# Mutating a helical minibinder against a Clostridium DUF5655 protein

A lone tyrosine is the only aromatic residue in the binding site of this target, a DUF5655 domain-containing protein from Clostridium. Around it lies a mostly helical surface that mixes hydrophobic and charged side chains.

Target sequence, possibly one domain of the protein: MIKEYSLESLLAGSITLSKKYMKVSDLSREFFKKSVDFAIENNIAVNNPEMEEYRYVAMGSNYRGERVERNFVLVRPLKNELSFHIWRNEYKLDLKDLSYKTTKHNGPDWIVLNADTNEKLNKIFAIILELYGNA

Starting binder, 73 residues long: DDIEKIDELIKELIAIILINIAKLLKSNGKKGKSKDESIKIIAQIIELIELLIELLQKKAKAKAKKKKKSKKQ

The two are predicted to dock like this:
């Protein structure tokens, strides 16, 4: 997990993400930058694998009681919006009247929230803070 | 405006390229595994420079368009 980073160092660690970042709309890039600022301001550790996403991570316990790194949020810049895949698990989150999806690959424990407005983006950030406050 | 947004992207991309150049310089000082890692980093830098060239061309087009407007005064 990466605890010290900037927009540039995060992007520099993933060519796949950098190429996507440079090619999406101005709105998606703006929201991507806000997602990085949000993570920095809240001391959220991240990962940047060679994918069109980066990840918010935290230390959590596995079923053996071992402390392991777990992905809690996948942050994916799409052409005209920023997409967040959030591990809800069994935890009840106030979704603030946002529409959400589930994915076949993640099952009902993961939800997808997309932001194409500042209002939606700020609601998603509040949801993520609630998740991290209870984790 | 368009020119300011393109300039911001250019600055961000230059920073990304410089970080990768710094990685390349560190890998050249290491024996044993630096050749394959250096080749990968060089390929990455080339891809990023190609994007930079695209942005510089986009900026030049935007400047030419703005210059034509100012001449109509």
């Amino acid at each position: 997990m990466i605890k010290e980073y900037s927009l540039e160092s995060l992007l520099a660690g993933s060519i796949t993400l950098s190429k996507k970042y440079m090619k999406v709309s101005d709105l998606s890039r703006e929201f991507f930058k806000k997602s990085v600022d949000f993570a920095i301001e809240n001391n959220i550790a991240v990962n940047n694998p060679e994918m069109e996403e980066y990840r918010y991570v935290a230390m959590g316990s596995n079923y053996r009681g071992e402390r392991v790194e777990r992905n809690f949020v996948l942050v994916r810049p799409l052409k005209n919006e920023l997409s967040f895949h959030i591990w809800r698990n069994e935890y009840k989150l106030d979704l603030k009247d946002l529409s959400y999806k589930t994915t076949k690959h993640n099952g009902p424990d993961w939800i997808v929230l997309n932001a194409d407005t500042n209002e939606k983006l700020n609601k998603i950030f509040a949801i993520i803070l609630e998740l991290y406050g209870n984790a | 405006d368009d020119i300011e947004k393109i300039d911001e992207l250019i600055k961000e991309l230059i920073a990304i390229i410089l970080i990768n150049i710094a990685k390349l310089l560190k890998s050249n000082g290491k024996k044993g595994k630096s050749k394959d890692e250096s080749i990968k980093i060089i390929a990455q830098i080339i891809e990023l420079i190609e994007l930079l060239i695209e942005l510089l061309q986009k900026k030049a087009k935007a400047k030419a368009k703005k210059k034509k407007k100012s001449k109509k005064q």

The binder met the site with two helices, and each mutant was built on the best design so far and compared with it. All structures and binding changes here came from a computational model, and none was measured.

## Leu51→Asp and Leu55→Lys

In the binder's second helix, Leu51 rested against the target's Lys19 and Met22, while Leu55 grazed Met22. Replacing both was predicted to diminish binding sharply, and the pair was dropped. Asp51 and Lys55 each made only glancing contact with Met22. Two charges probably made poor company for a hydrophobic methionine.

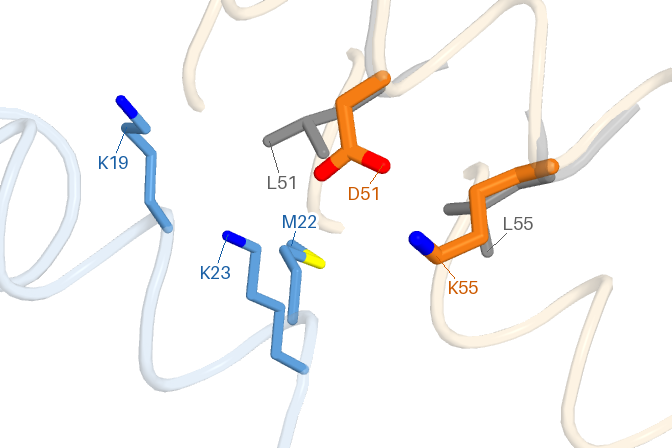
Leu51→Asp and Leu55→Lys near the target's Lys19, Met22 and Lys23, with old side chains in gray, new ones in orange and target residues in blue. The close-ups each come from a single predicted structure, whose polar contacts are dashed; the description keeps to bonds found in a majority of the models.

## Leu51→Thr and Lys59→Arg

The same leucine became threonine, and the binder's Lys59, which had no consistent contact with the target, became arginine. This mutant was more likely to bind, by the model, and both mutations were carried forward. Thr51 gave up the target's Lys19 but stayed against Met22, while Arg59 found no partner. A compact, uncharged side chain may suit position 51, although neither mutation was tested alone.

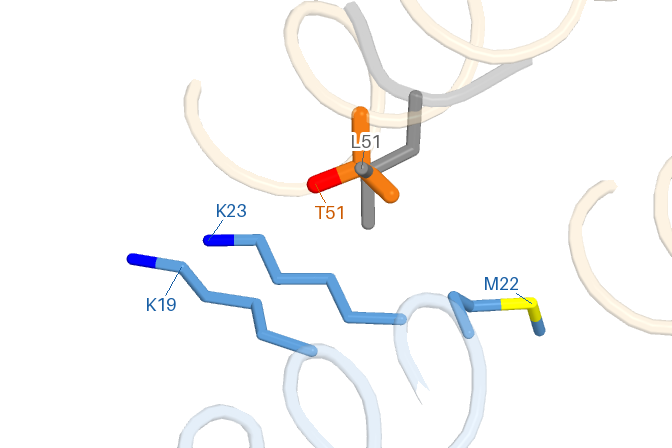
Leu51→Thr beside the target's Lys19, Met22 and Lys23.

## Lys5→Arg and Leu48→Phe

Lys5, in the binder's first helix, formed a salt bridge with the target's Asp26, and Leu48, in the second, leaned on the target's Ile15. The two mutations were expected to hurt and were discarded. Arg5 kept the bridge but came near the target's positive Arg29. Phe48 reached both Ile15 and Ser18, while the binder's Gln44 and Thr51 lost their hydrophobic partners. The ring may have displaced the second helix.

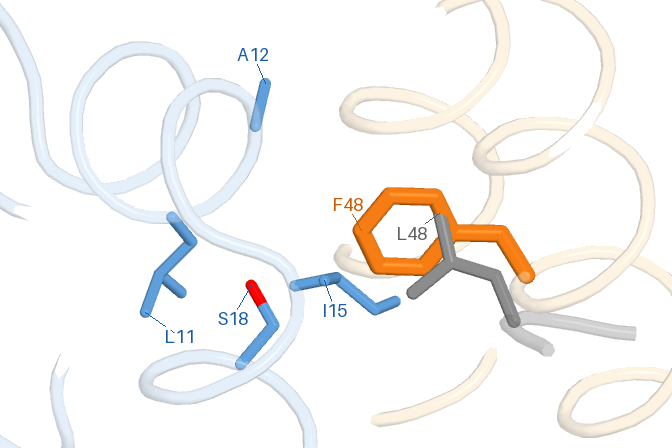
Leu48→Phe with the target's Leu11, Ala12, Ile15 and Ser18.

## Glu12→Asp and Gln44→Arg

The binder's Glu12 lay against the target's Tyr21, hydrogen-bonded to it and formed a salt bridge with Lys33. Gln44 touched the target's Ile15. By the model, the mutant was far less likely to bind, and it was set aside. Asp12, one carbon shorter, kept the hydrogen bond but lost the packing and the bridge, and sat near the target's negative Glu8. Those losses probably outweighed a new salt bridge from Arg44 to the target's Glu50.

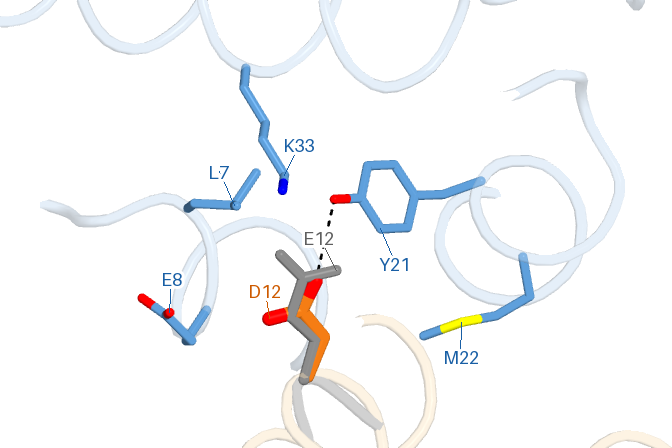
Glu12→Asp among the target's Leu7, Glu8, Tyr21, Met22 and Lys33.

## Lys23→Tyr and Leu55→Gln

The binder's Lys23 hydrogen-bonded to the backbone of the target's Ala12, and Leu55 still grazed Met22. A steep drop in binding was predicted, so neither mutation was kept. Tyr23 only brushed the target's Ser9 and Ala12, and Gln55 had no lasting contact. Losing hydrophobic character beside Met22 may again have mattered, but the tyrosine could also have been responsible.

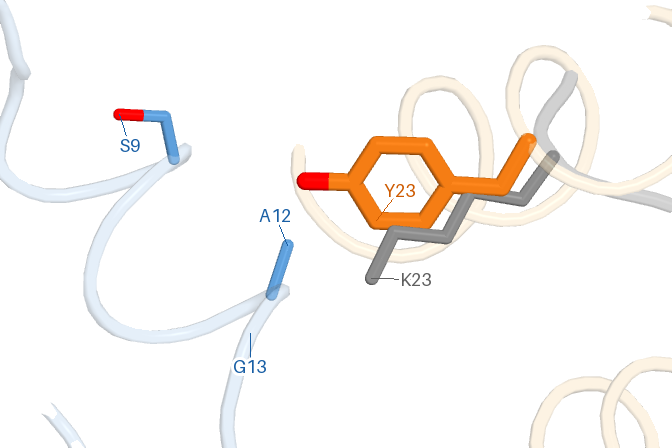
Lys23→Tyr near the target's Ser9, Ala12 and Gly13.

## Lys5→Asn

This mutation removed the positive charge that paired with the target's Asp26. Predicted binding stayed about the same, and lysine was retained. Asn5 lay against Asp26 and hydrogen-bonded to it, suggesting that a neutral donor could stand in for the salt bridge.

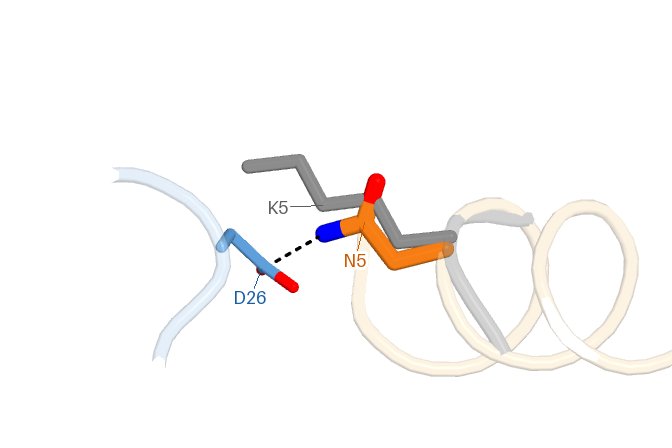
Lys5→Asn next to the target's Asp26.

## Lys5→Glu and Glu54→Lys

Two binder charges were reversed, at Lys5 opposite the target's Asp26 and at Glu54, which skimmed the target's Lys23. The combination was predicted to diminish binding and went no further. Glu5 placed one acid beside another, and Lys54 lost touch with the target. Repulsion at either position was a plausible cause.

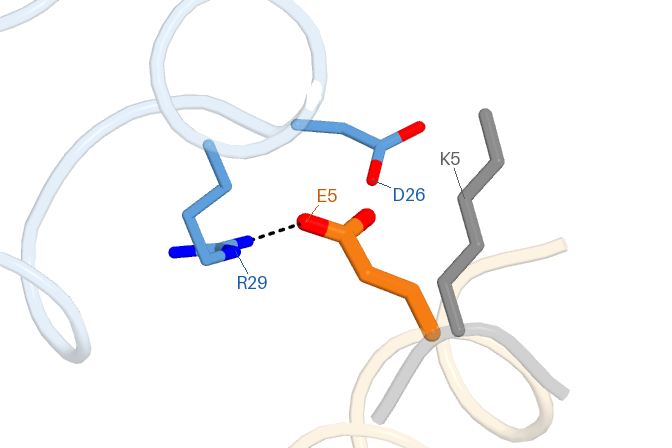
Lys5→Glu with the target's Asp26 and Arg29.

## Lys5→Tyr and Leu48→His

Aromatic rings replaced the binder's partners for the target's Asp26 and Ile15. This was expected to hurt considerably, and the mutant was rejected. Tyr5 touched Asp26 without a salt bridge or hydrogen bond. His48 stayed on Ile15 and added a hydrogen bond to the target's Ser18. That bond may not have repaid the cost of pressing a polar ring against a hydrophobic residue.

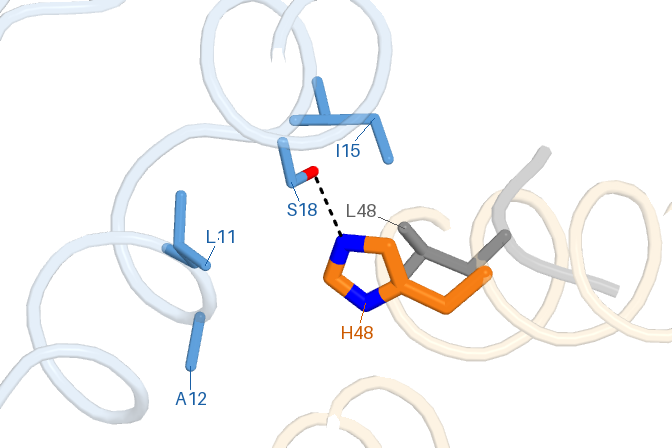
Leu48→His with the target's Leu11, Ala12, Ile15 and Ser18.

## Glu12→Tyr and Ile19→Trp

In the binder's first helix, Glu12 held the target's Tyr21 and Lys33, while Ile19 sat against the target's Glu8 and Ala12. The mutant was much less likely to bind, by the model, and was abandoned. It could not be placed reliably on the target, so its contacts were unknown. Two large rings may have crowded the interface, and tyrosine could not supply glutamate's charge.

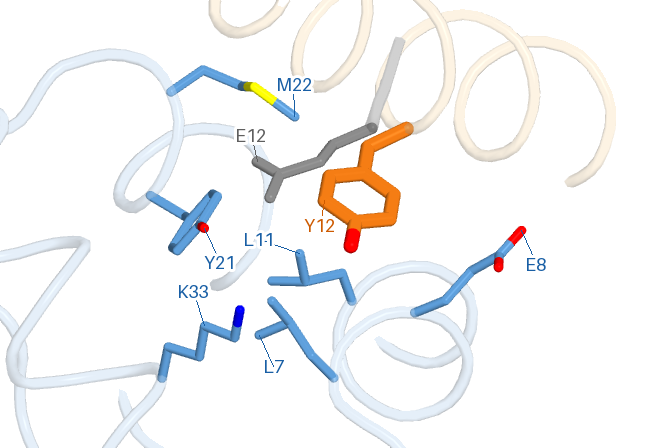
Glu12→Tyr with the target's Leu7, Glu8, Leu11, Tyr21, Met22 and Lys33.

## Lys5→Arg and Leu9→Asn

One turn from Lys5 and its bridge to the target's Asp26, the binder's Leu9 nestled against the target's Met22 and Arg29. Mutating both was predicted to diminish binding greatly, so the best design so far stood. Arg5 preserved the bridge, and Asn9 hydrogen-bonded to Arg29 but let go of Met22. The lost hydrophobic contact was a likely cause, though Arg5 had already appeared in one unfavorable mutant.

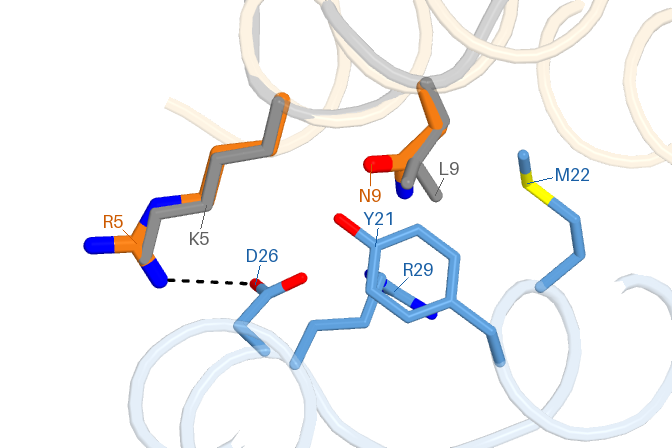
Leu9→Asn and Lys5→Arg facing the target's Tyr21, Met22, Asp26 and Arg29.

## Ser38→Ala

Ser38, in the binder's second helix, made no regular contact with the target. The mutation was expected neither to help nor to hurt, and it was not adopted. Alanine generally favors helices, but it too stayed clear of the interface.

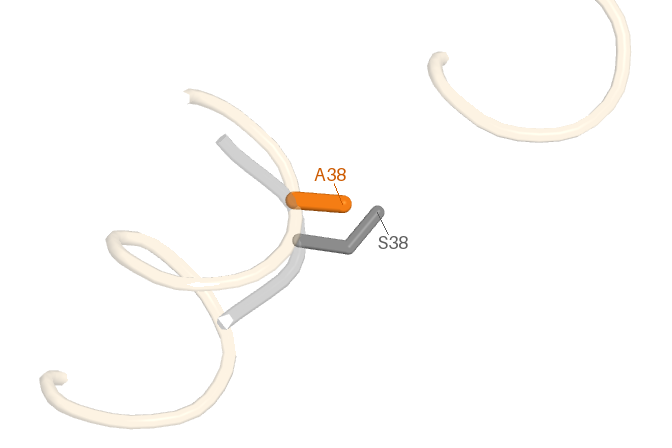
Ser38→Ala, with no target residue close enough to be drawn.

## Lys5→Leu and Leu48→Met

The binder's contacts with the target's Asp26 and Ile15 were varied again. The model made this mutant far less likely to bind, and both mutations were discarded. Leu5 touched Asp26 but offered its charge no partner, while Met48 still met Ile15. Covering an acid with a hydrophobic group may have been costly, as may methionine's greater flexibility.

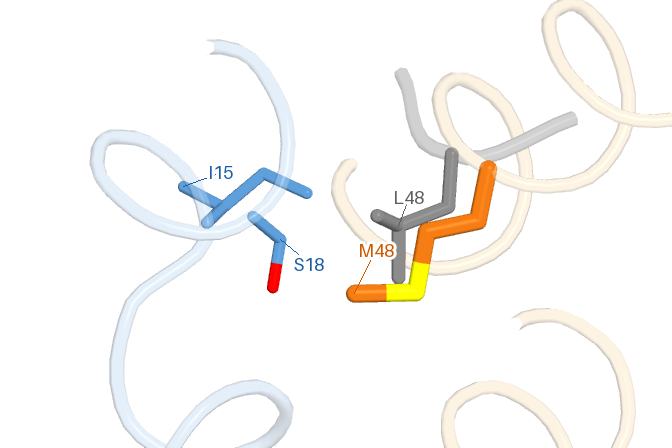
Leu48→Met beside the target's Ile15 and Ser18.

## Asn20→Leu

Asn20, in the binder's first helix, hydrogen-bonded to the backbone of the target's Ala12. Leucine was predicted to boost binding and joined the best design so far. It made only light contact with the target's Ala12 and Ile15, and the binder's Lys23 also lost its hydrogen bond to Ala12. The contacts alone did not explain the gain. Leucine may have suited the nonpolar surroundings or steadied the helix.

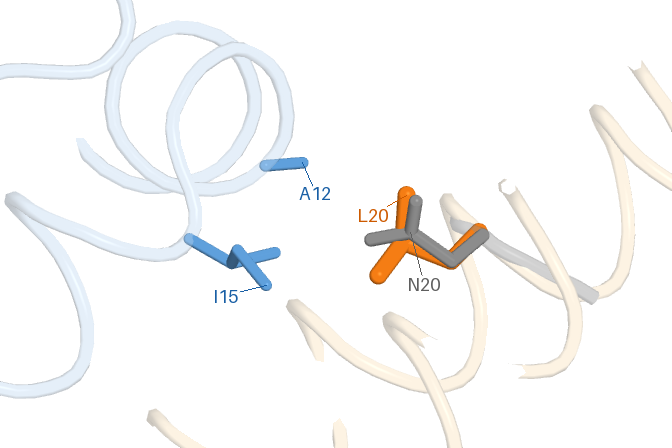
Asn20→Leu near the target's Ala12 and Ile15.

## Leu13→Ser and Leu55→Val

These binder leucines approached the target's Met22 from different helices, Leu13 firmly and Leu55 lightly. Shrinking both was expected to help, and the pair was carried forward. Ser13 kept its contact, and Val55 now sat snugly against Met22. The binder's Ala15 and Ile19 also picked up contacts with the target's Glu8 and Ser9, respectively. Together, the smaller side chains may have let the helices settle closer.

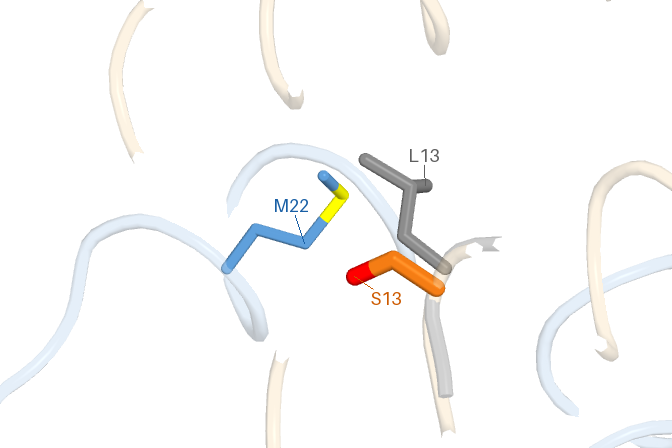
Leu13→Ser against the target's Met22.

## Asp1→Ser and Lys23→Arg

Neither Asp1, at the binder's tip, nor its Lys23 had a persistent target contact at this stage. The mutant was about equally likely to bind, by the model, and was not kept. Ser1 stayed free, and Arg23 restored the hydrogen bond to the backbone of the target's Ala12. That bond apparently counted for little.

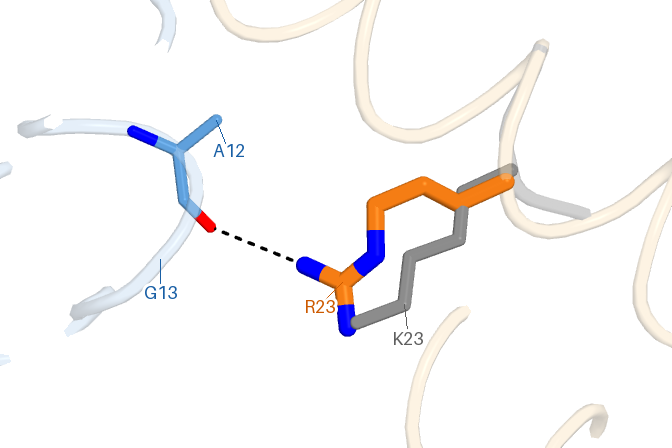
Lys23→Arg near the target's Ala12 and Gly13.

## Glu12→Asn

The binder's glutamate, still engaged with the target's Tyr21 and Lys33, was now mutated alone. The change was predicted to diminish binding severely and was rejected. Shorter and neutral, Asn12 lost both the hydrogen bond and the salt bridge, merely skimming the target's Leu7, Glu8, Tyr21 and Lys33. Taken with the aspartate and tyrosine mutants, this suggested that the position needed both reach and negative charge.

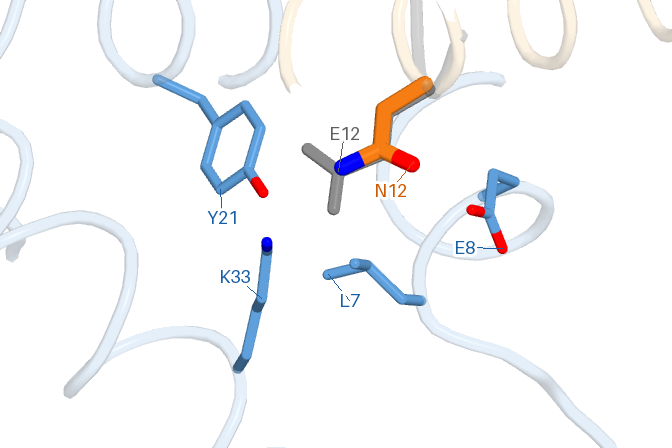
Glu12→Asn among the target's Leu7, Glu8, Tyr21 and Lys33.

## Ile16→Val and Ile42→Ala

The binder's Ile16 fitted against the target's Glu8, Leu11 and Ala12, whereas Ile42 lay outside the interface. Trimming both left predicted binding essentially unchanged, and the isoleucines stayed. Val16 reached the same three residues and Ala42 reached none, so the extra carbon at position 16 seemed dispensable.

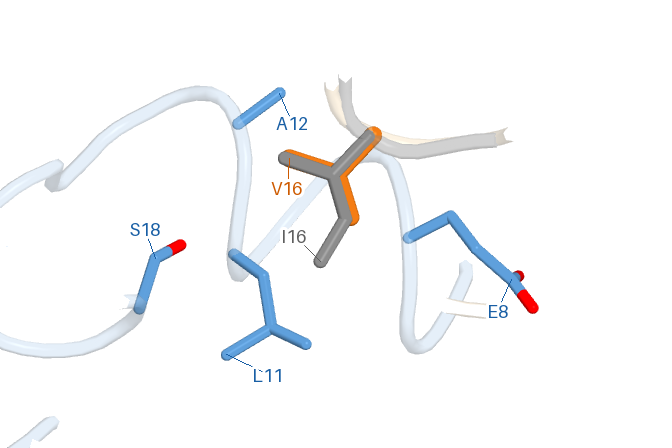
Ile16→Val with the target's Glu8, Leu11, Ala12 and Ser18.

## The final design

The best design overall carried Leu13→Ser, Asn20→Leu, Leu51→Thr, Leu55→Val and Lys59→Arg. It was far more likely to bind than the starting design, by the model, and its interface was predicted with confidence.

Final sequence: DDIEKIDELIKESIAIILILIAKLLKSNGKKGKSKDESIKIIAQIIELIETLIEVLQKRAKAKAKKKKKSKKQ

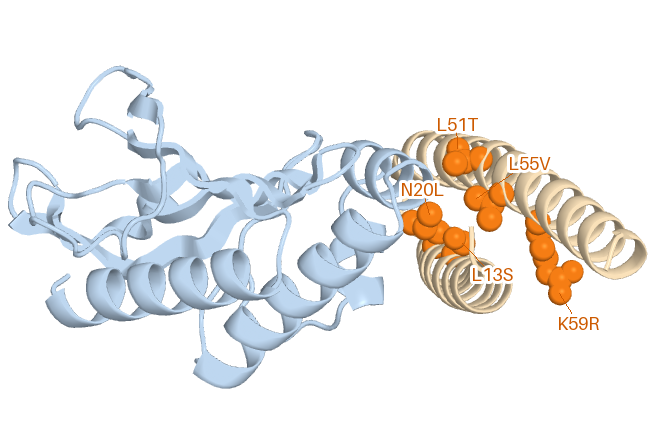
The final complex, with the target in pale blue, the binder in pale orange and side chains that differ from the start as orange spheres.

## What this target wants

Most clearly, the predictions favored glutamate at binder position 12, where it reached both Tyr21 and Lys33 of the target. The binder's Glu8 added a second salt bridge to Lys33, and its Glu47 paired with the target's Lys19, though neither was varied.

Around the target's Met22, the model preferred uncharged, mostly compact binder side chains: Leu9, Ser13, Thr51 and Val55. Along the target's stretch from Glu8 to Ile15, it favored aliphatic ones, with isoleucine or valine at binder position 16 and Ile19, Leu20 and Leu48 nearby. Opposite the target's Asp26, either lysine or asparagine served at position 5.

The predictions argued against shortening Glu12, placing charges directly against the target's Met22, facing its Asp26 with an acid or a hydrophobic group, and adding aromatic rings to the interface. Apart from the first, these warnings rested on paired mutations and were less certain. An added hydrogen bond was not enough to rescue a mutant, and the favored designs combined close nonpolar contact with a well-placed glutamate.